Mutating a minibinder against an archaeal deaminase-reductase domain protein

A lysine on a surface loop, with a tyrosine beside it and a lysine-rich helix nearby, was the landmark of this binding site. The target was an archaeal protein annotated as containing a bacterial bifunctional deaminase-reductase C-terminal domain, and the binder was a helical miniprotein of 64 residues. All structures and binding effects here are model predictions, not experimental findings.

Target sequence: MVSKVVVKNKPLYYAVAAITLDGYIARKPGQNSTQWTSKEDYSHLKKMEAHADILLLARTTFEFAKKGLSKYNCIVLTSKAKKGIEQKSDSVIYLNPSKKSLAEYIAEKGYKKICILGGRGAYDYCLQHNLLNELYITIEPVLFGKGIGMFSREIKLKKFSLVSSKKLNKKGSLLLHYKKSD

Starting binder: NEEVEALIDYFIGLLKEAAAAGDKKEFHRLEREAFKEMDELGASEEDLVEFVEREDAVEEEAAQ

Here is the predicted structure of the unmutated complex.
Amino acid sequence: MVSKVVVKNKPLYYAVAAITLDGYIARKPGQNSTQWTSKEDYSHLKKMEAHADILLLARTTFEFAKKGLSKYNCIVLTSKAKKGIEQKSDSVIYLNPSKKSLAEYIAEKGYKKICILGGRGAYDYCLQHNLLNELYITIEPVLFGKGIGMFSREIKLKKFSLVSSKKLNKKGSLLLHYKKSD
Amino acid sequence: NEEVEALIDYFIGLLKEAAAAGDKKEFHRLEREAFKEMDELGASEEDLVEFVEREDAVEEEAAQ
Repeated sequence: MVSKVVVKNKPLYYAVAAITLDGYIARKPGQNSTQWTSKEDYSHLKKMEAHADILLLARTTFEFAKKGLSKYNCIVLTSKAKKGIEQKSDSVIYLNPSKKSLAEYIAEKGYKKICILGGRGAYDYCLQHNLLNELYITIEPVLFGKGIGMFSREIKLKKFSLVSSKKLNKKGSLLLHYKKSD
Repeated sequence: NEEVEALIDYFIGLLKEAAAAGDKKEFHRLEREAFKEMDELGASEEDLVEFVEREDAVEEEAAQ
């Protein structure tokens, strides 16, 4: 049985996402979110990326975002890393979650601030492994009606406490910051 | 606010130097520091958008 010990030096995993009013992050897998998100959300995203020691992405998200991420350390979750981990550049690794624990890798490297950029596969993985400490969610004032949700796995109810909320612009983009409350 | 605008000008200048040198680690360090100092000065959402737009322009120019 794992003892519940709060260690102040534990890595902090925070997810950053923009969603529609009806809760979608994309119309289809790999869609570039900048087509429908506000510029204020984009500046928030850049700020949260800069704050991190390392970014965590699913492969499909990395493929369209990678040009702007070269200055950051990145972990790309993908089954294509046959031996578990593959160094792709000075700053980018591929990690196969079926062969290597993300949490163990993060601990071994000493990273403290991990920004989860998605897509859904990365959010799901972190949720299922209890690696989702905080949520920064921008709600854009648009609807898709149908699309890809931020999460797709059935889980036991998890509770979060609101830390802050901010209206980002006159159009009504709303930034919410939640922390896991247990 | 005049303090935030001066801060943005200062950091954009430093970011241009880091980008010209190809020093991605220094660029990231400066970017993180700029956001921290803008927060401490109470920068508005408009200030943050301006900084990010100018930062992107620096990176785009360096990539050419």

The binder's second and third helices lay against the target's helix from Lys39 to His51 and its loop carrying Lys71 and Tyr72. Every mutation below was in the binder, and each mutant was compared with the parent sequence, meaning the best design up to that point.

The first mutant was Glu55→Val, on helix 3, where the glutamate had formed a salt bridge with target Lys71. Taken alone, it was predicted to bind more tightly, and it became the parent sequence. Val55 only grazed the lysine, while binder Glu31 shifted its packing from target Ala50 onto Lys71. With binder Glu31 and Glu59 already pairing with that lysine, another acid may have been surplus.

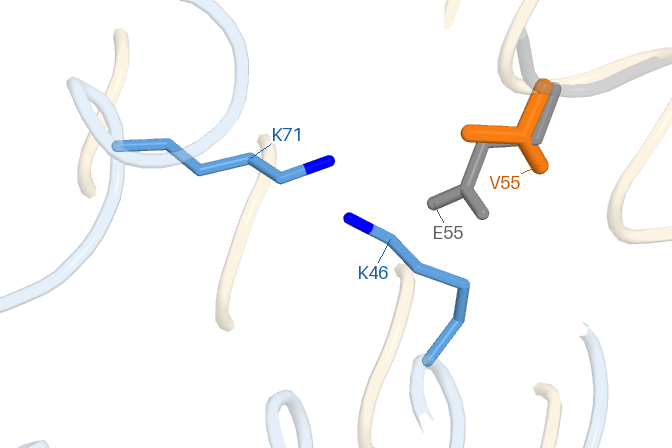
Glu55→Val near target Lys46 and Lys71, with the old side chain in gray, the new one in orange and target residues in blue. Each close-up shows one of several predicted models, with close polar atoms joined by dashes; some don't hold up in repeat predictions, and the text doesn't count them.

Next came Glu31→Arg, on helix 2. The glutamate had rested against target Lys71, paired with its charge and hydrogen-bonded to target Tyr72. Predicted engagement of the target waned sharply. Arg31 still reached Tyr72, but the salt bridge was gone and neighboring contacts slipped, probably because a positive charge now faced the lysine.

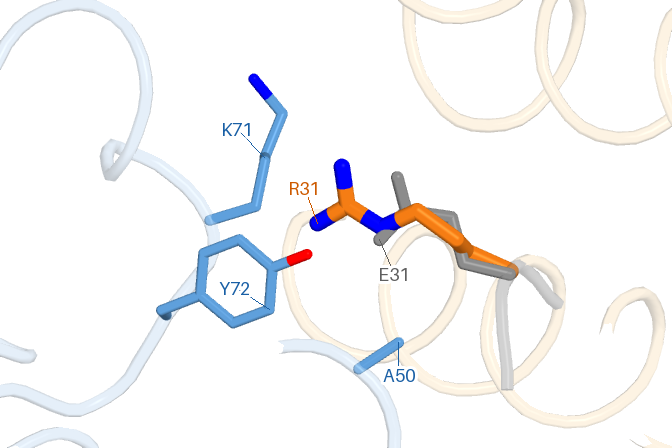
Glu31→Arg with target Ala50, Lys71 and Tyr72.

Lys24→Arg, Arg32→His and Glu45→Thr came together. Lys24 had leaned on target Ser70 and Lys71, Arg32 had bonded to the backbone of target Ala50 and Ala52 and paired with Asp53, and Glu45 had paired with target Lys166 and touched Leu168. The modelled grip was looser than before. Arg24 swapped Ser70 for Ser91, His32 rested on His51, and Thr45 touched Glu40 and hydrogen-bonded to Lys166. The lost charge pairs may have mattered, but no mutation could be singled out.

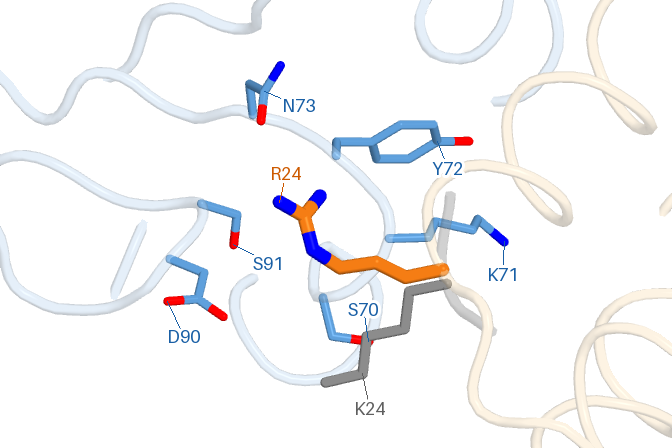
Lys24→Arg near target Ser70, Lys71, Tyr72 and Ser91.

Arg32→Ala then removed that arginine's backbone hydrogen bonds and its salt bridge to target Asp53. It was best thought of as neutral for predicted binding, and was not kept. Ala32 simply sat against target Ala50. Exposed polar contacts often gain little over contact with water, which may have been the case here.

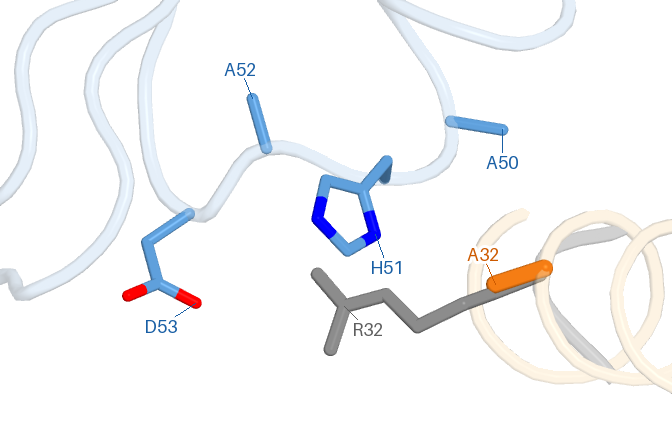
Arg32→Ala beside target Ala50, His51, Ala52 and Asp53.

Glu31→Lys was combined with Asp56→Tyr, replacing the acid at target Lys71 and Tyr72 and an aspartate that had hydrogen-bonded to target Tyr42. The predicted interface was much less stable. No reliable placement of the binder emerged, so new contacts could not be read. Repulsion from Lys71 would fit the arginine result at position 31, though the bulky Tyr56 may also have contributed.

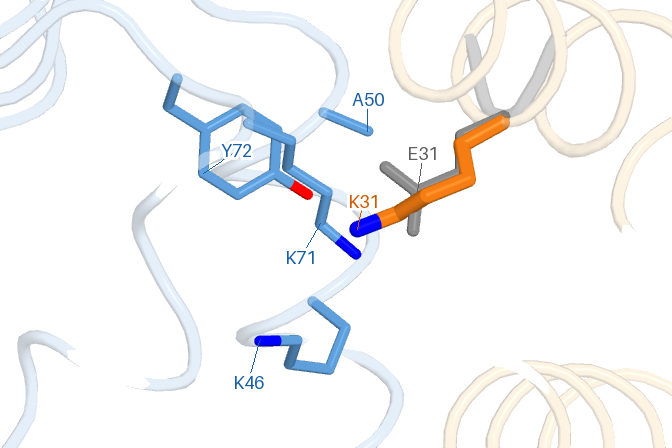
Glu31→Lys laid onto the earlier design's pose, with target Lys46, Ala50, Lys71 and Tyr72.

Leu30→Val changed a helix 2 residue with no lasting target contact. On its own, it was expected to bind about as tightly as the parent sequence, which stayed in place. Val30 also kept clear of the target, so the smaller side chain probably had little to affect.

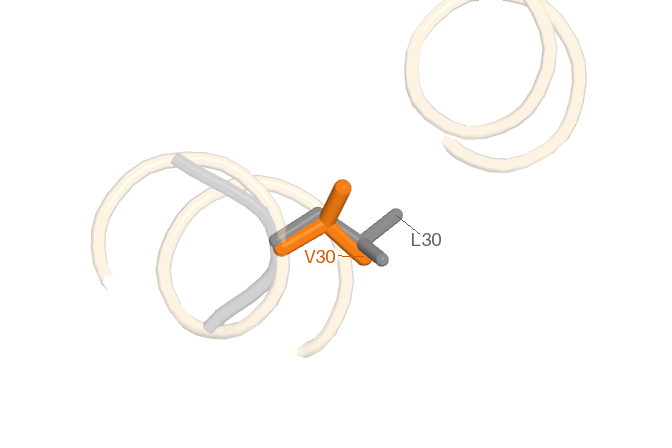
Leu30→Val, with no target residue close enough to be drawn.

Glu2→Gln, outside the interface on helix 1, was paired with Glu31→Asn, at the contact with target Lys71 and Tyr72. Computed engagement weakened. Gln2 made no steady contact, while Asn31 kept the hydrogen bond to Tyr72 and lost Lys71. The missing negative charge was the likelier cause, although it was not isolated.

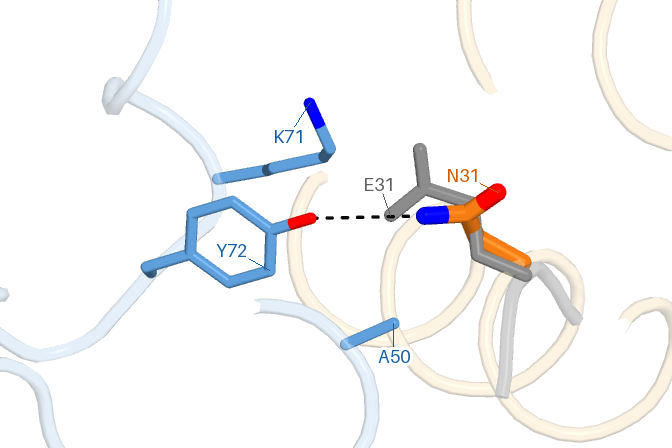
Glu31→Asn with target Ala50, Lys71 and Tyr72.

Lys36→Thr and Leu48→Tyr followed. Lys36, on helix 2, had no regular partner, and Leu48, on helix 3, had only brushed target Ser43. The predicted grip tightened, and both mutations entered the parent sequence. Thr36 lightly touched target His51, and Tyr48 skimmed Ser43 and Lys47. Such faint contacts hardly explained the gain, though removing a positive charge near a lysine-rich surface may have helped.

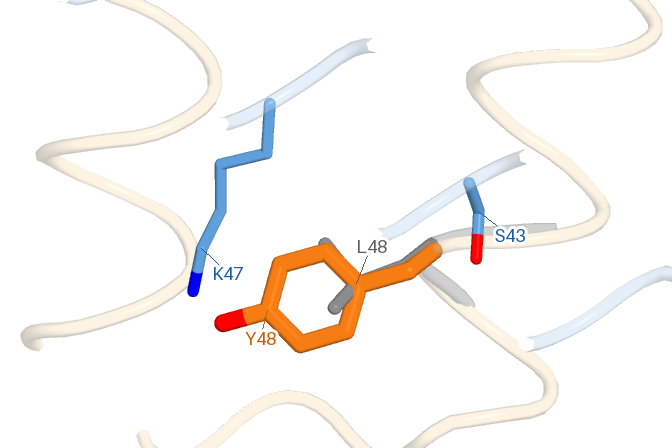
Leu48→Tyr beside target Ser43 and Lys47.

Arg32→Ala was tried again in this background, where the arginine had bonded to the backbone of target Ala50 and Ala52 and lain against Ala50 and His51. It again counted as neutral in the predictions and was not adopted. Ala32 only just reached Ala50 and His51, further suggesting that the long side chain was dispensable.

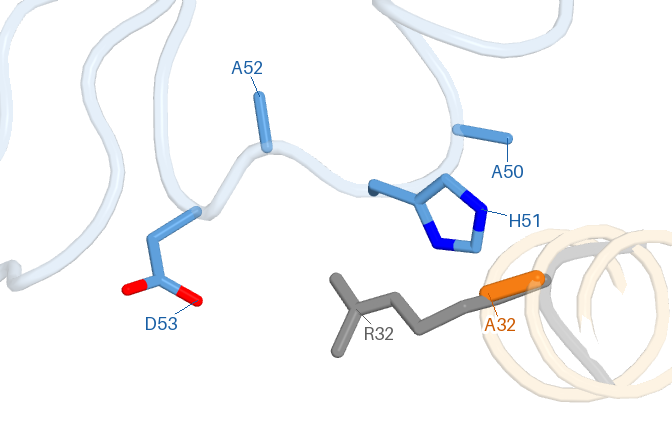
Arg32→Ala near target Ala50, His51, Ala52 and Asp53.

Another mutant combined Lys24→Asn, His28→Gln and Phe35→Trp along helix 2. Lys24 had touched target Ser70 and Lys71, His28 had bonded to the backbone of target Ala50 and rested on Tyr72, and Phe35 had covered target Lys46, Lys47 and Ala50. The modelled interface became far less stable. Asn24 lost Ser70, Gln28 made contacts much like the histidine's, and Trp35 moved onto Lys47 and His51. The larger ring may have fitted poorly, but the other mutations could share the blame.

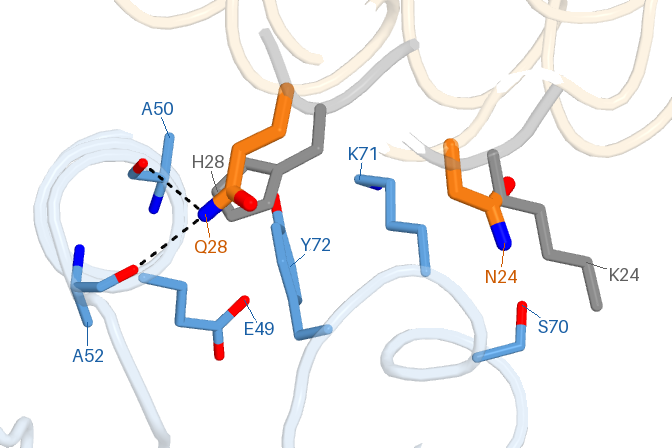
His28→Gln and Lys24→Asn near target Ala50, Ala52, Ser70, Lys71 and Tyr72.

On helix 3, Tyr48→Phe, Val49→Leu and Glu53→Asp were made at once. Tyr48 had skimmed target Ser43 and Lys47, Val49 had sat against target Lys39 and Glu40, and Glu53 had paired with Lys39. This mutant was predicted to bind much less tightly. Phe48 and Leu49 kept the same partners, but Asp53 lost the salt bridge, and binder Glu45 came away from target Leu168. The shorter acid probably could not reach, and the larger leucine may have nudged the helix.

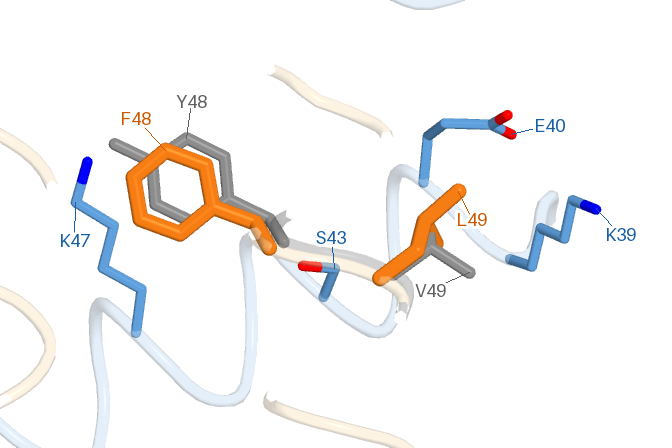
Val49→Leu and Tyr48→Phe with target Lys39, Glu40, Ser43 and Lys47.

Ser44→Thr altered a loop residue just before helix 3 that had no steady target contact. Predicted engagement persisted about unchanged, and the serine stayed. Thr44 also remained out of contact, presumably leaving its extra methyl group with nothing to do.

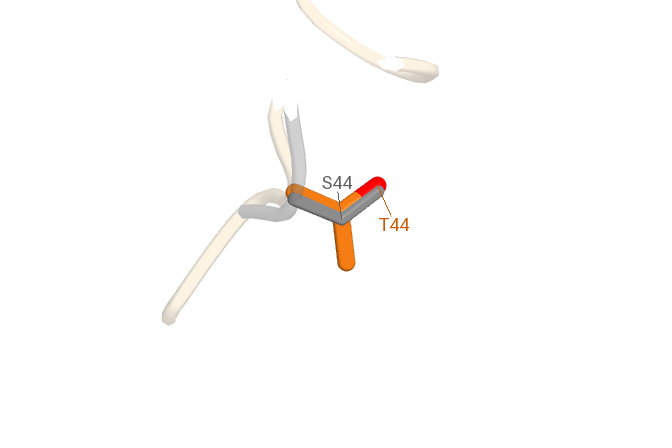
Ser44→Thr, with no target residue near enough to show.

Glu31→Arg and Asp56→Tyr were then joined by Val52→Arg. Glu31 had engaged target Ala50, Lys71 and Tyr72, Asp56 had bonded to target Tyr42, and Val52 had nestled among target Tyr42, Ser43 and Lys46. The computed grip was far looser. The binder found no dependable pose. Arg31 had been damaging by itself, so this said little about the other two mutations.

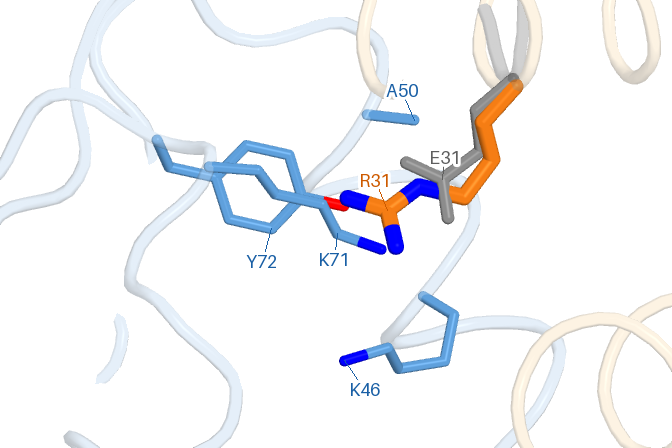
Glu31→Arg laid onto the earlier design's pose, near target Lys46, Ala50, Lys71 and Tyr72.

Phe27→Ala, Arg32→Ala and Glu40→Arg all fell on helix 2. Phe27 had leaned on target Lys71, Arg32 had engaged target Ala50 through Ala52, and Glu40 had no steady partner. The set amounted to an upgrade in predicted binding and became the parent sequence. Ala27 only brushed Lys71, Ala32 rested on Ala50, and Arg40 stayed clear of the target. Since Arg32→Ala had been neutral alone, the gain probably involved the other mutations, but the contacts did not explain it.

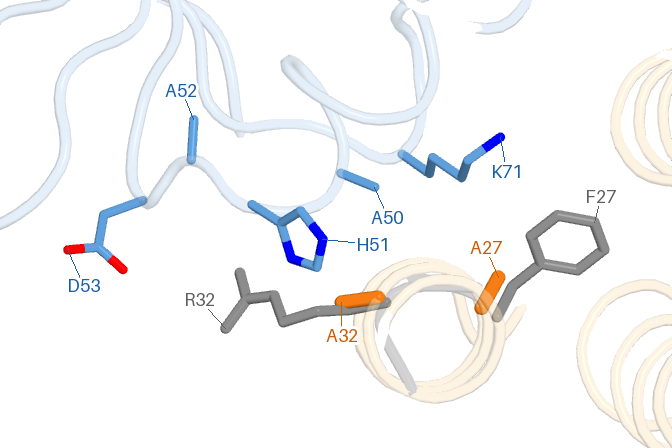
Arg32→Ala and Phe27→Ala with target Ala50, His51, Ala52, Asp53 and Lys71.

Ala27→Arg, Phe35→Leu and Glu59→Gln came next. Ala27 had brushed target Lys71, Glu59 had formed a salt bridge with it, and Phe35 had spanned target Lys46, Lys47 and Ala50. The interface was predicted to be much less stable. Arg27 put a positive charge close to Lys71, Gln59 offered it only a hydrogen bond, and Leu35 held only Lys47. Both poorer charge matching and thinner packing were plausible causes.

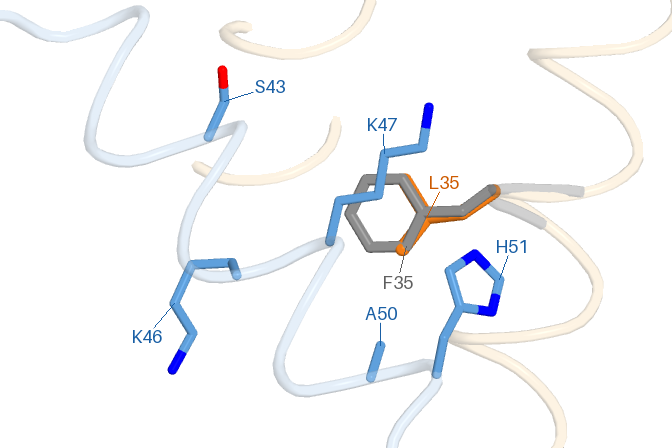
Phe35→Leu near target Lys46, Lys47 and Ala50.

Ala27→Phe restored the ring where alanine had grazed target Lys71, while Glu45→His replaced the acid at target Lys166 and Leu168. Together they were expected to bind far less tightly. Phe27 lay on Lys71 again, and His45 kept Leu168 but traded the salt bridge for a hydrogen bond to the backbone of target Lys167. Earlier parent sequences had carried Phe27, which made the lost acid a suspect, though the ring may have cost something too.

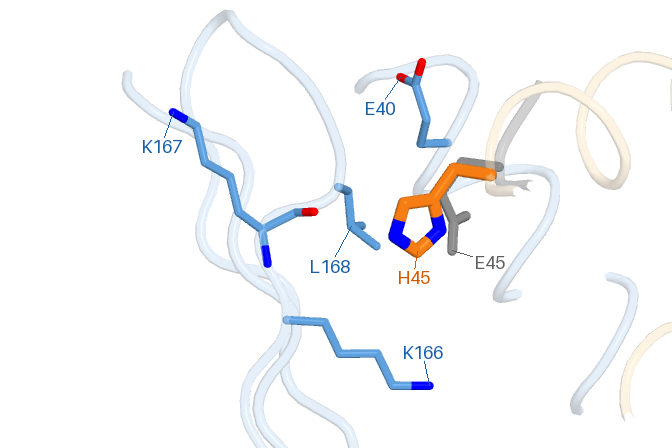
Glu45→His with target Glu40, Lys166, Lys167 and Leu168.

Glu31→Asn was also paired with Phe35→Leu. Glu31 had engaged target Ala50, Lys71 and Tyr72, and Phe35 had covered target Lys46, Lys47 and Ala50. Modelled engagement fell steeply. Asn31 touched Lys71 and bonded to Tyr72 without a salt bridge, Leu35 again held only Lys47, and neither reached Ala50. Losses of charge and of packing probably added up.

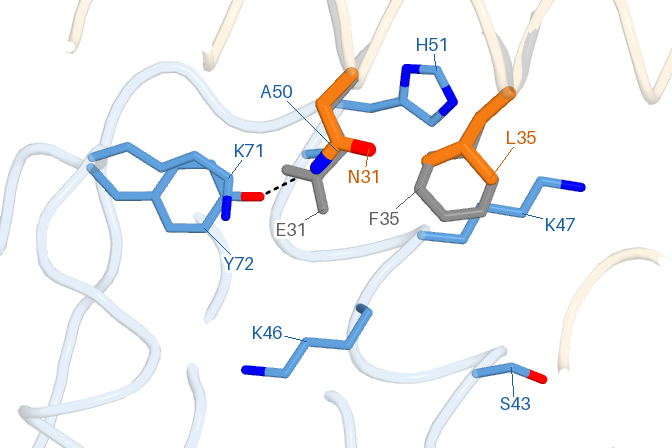
Phe35→Leu and Glu31→Asn with target Lys46, Lys47, Ala50, Lys71 and Tyr72.

The best design overall carried Phe27→Ala, Arg32→Ala, Lys36→Thr, Glu40→Arg, Leu48→Tyr and Glu55→Val. It was predicted to bind far better than the starting binder, with a confidently modelled interface.

Final binder: NEEVEALIDYFIGLLKEAAAAGDKKEAHRLEAEAFTEMDRLGASEEDYVEFVERVDAVEEEAAQ

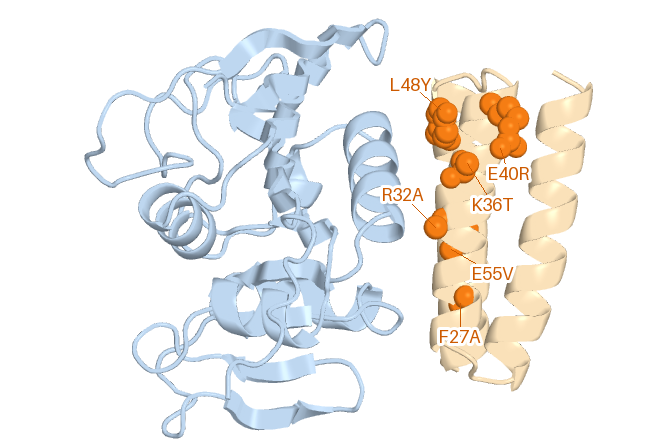
The whole final complex, with the target in pale blue, the binder in pale orange and side chains that differ from the start as orange spheres.

The predictions favored a binder that met this target's lysines with well-placed acids. The clearest case was binder Glu31, between target Lys71 and Tyr72, since every mutant that replaced it fared worse. Binder Glu45, Glu53 and Glu59, facing target Lys166, Lys39 and Lys71, also looked worth keeping, although they were only changed alongside other residues. The same caveat applied to binder Phe35 over target Lys46, Lys47 and Ala50, the compact Val49 and Val52 against the target helix, Lys24 and His28 by the loop, and Asp56 at target Tyr42. Binder Asp39 paired with target Lys47 but was never varied.

At the margins, the predictions favored valine over an extra acid at binder position 55, accepted alanine at 27 and 32, and tolerated conservative swaps at 30 and 44. They argued against adding positive charge near target Lys71 and, less firmly, against shortening or neutralizing the key acids or resizing Phe35.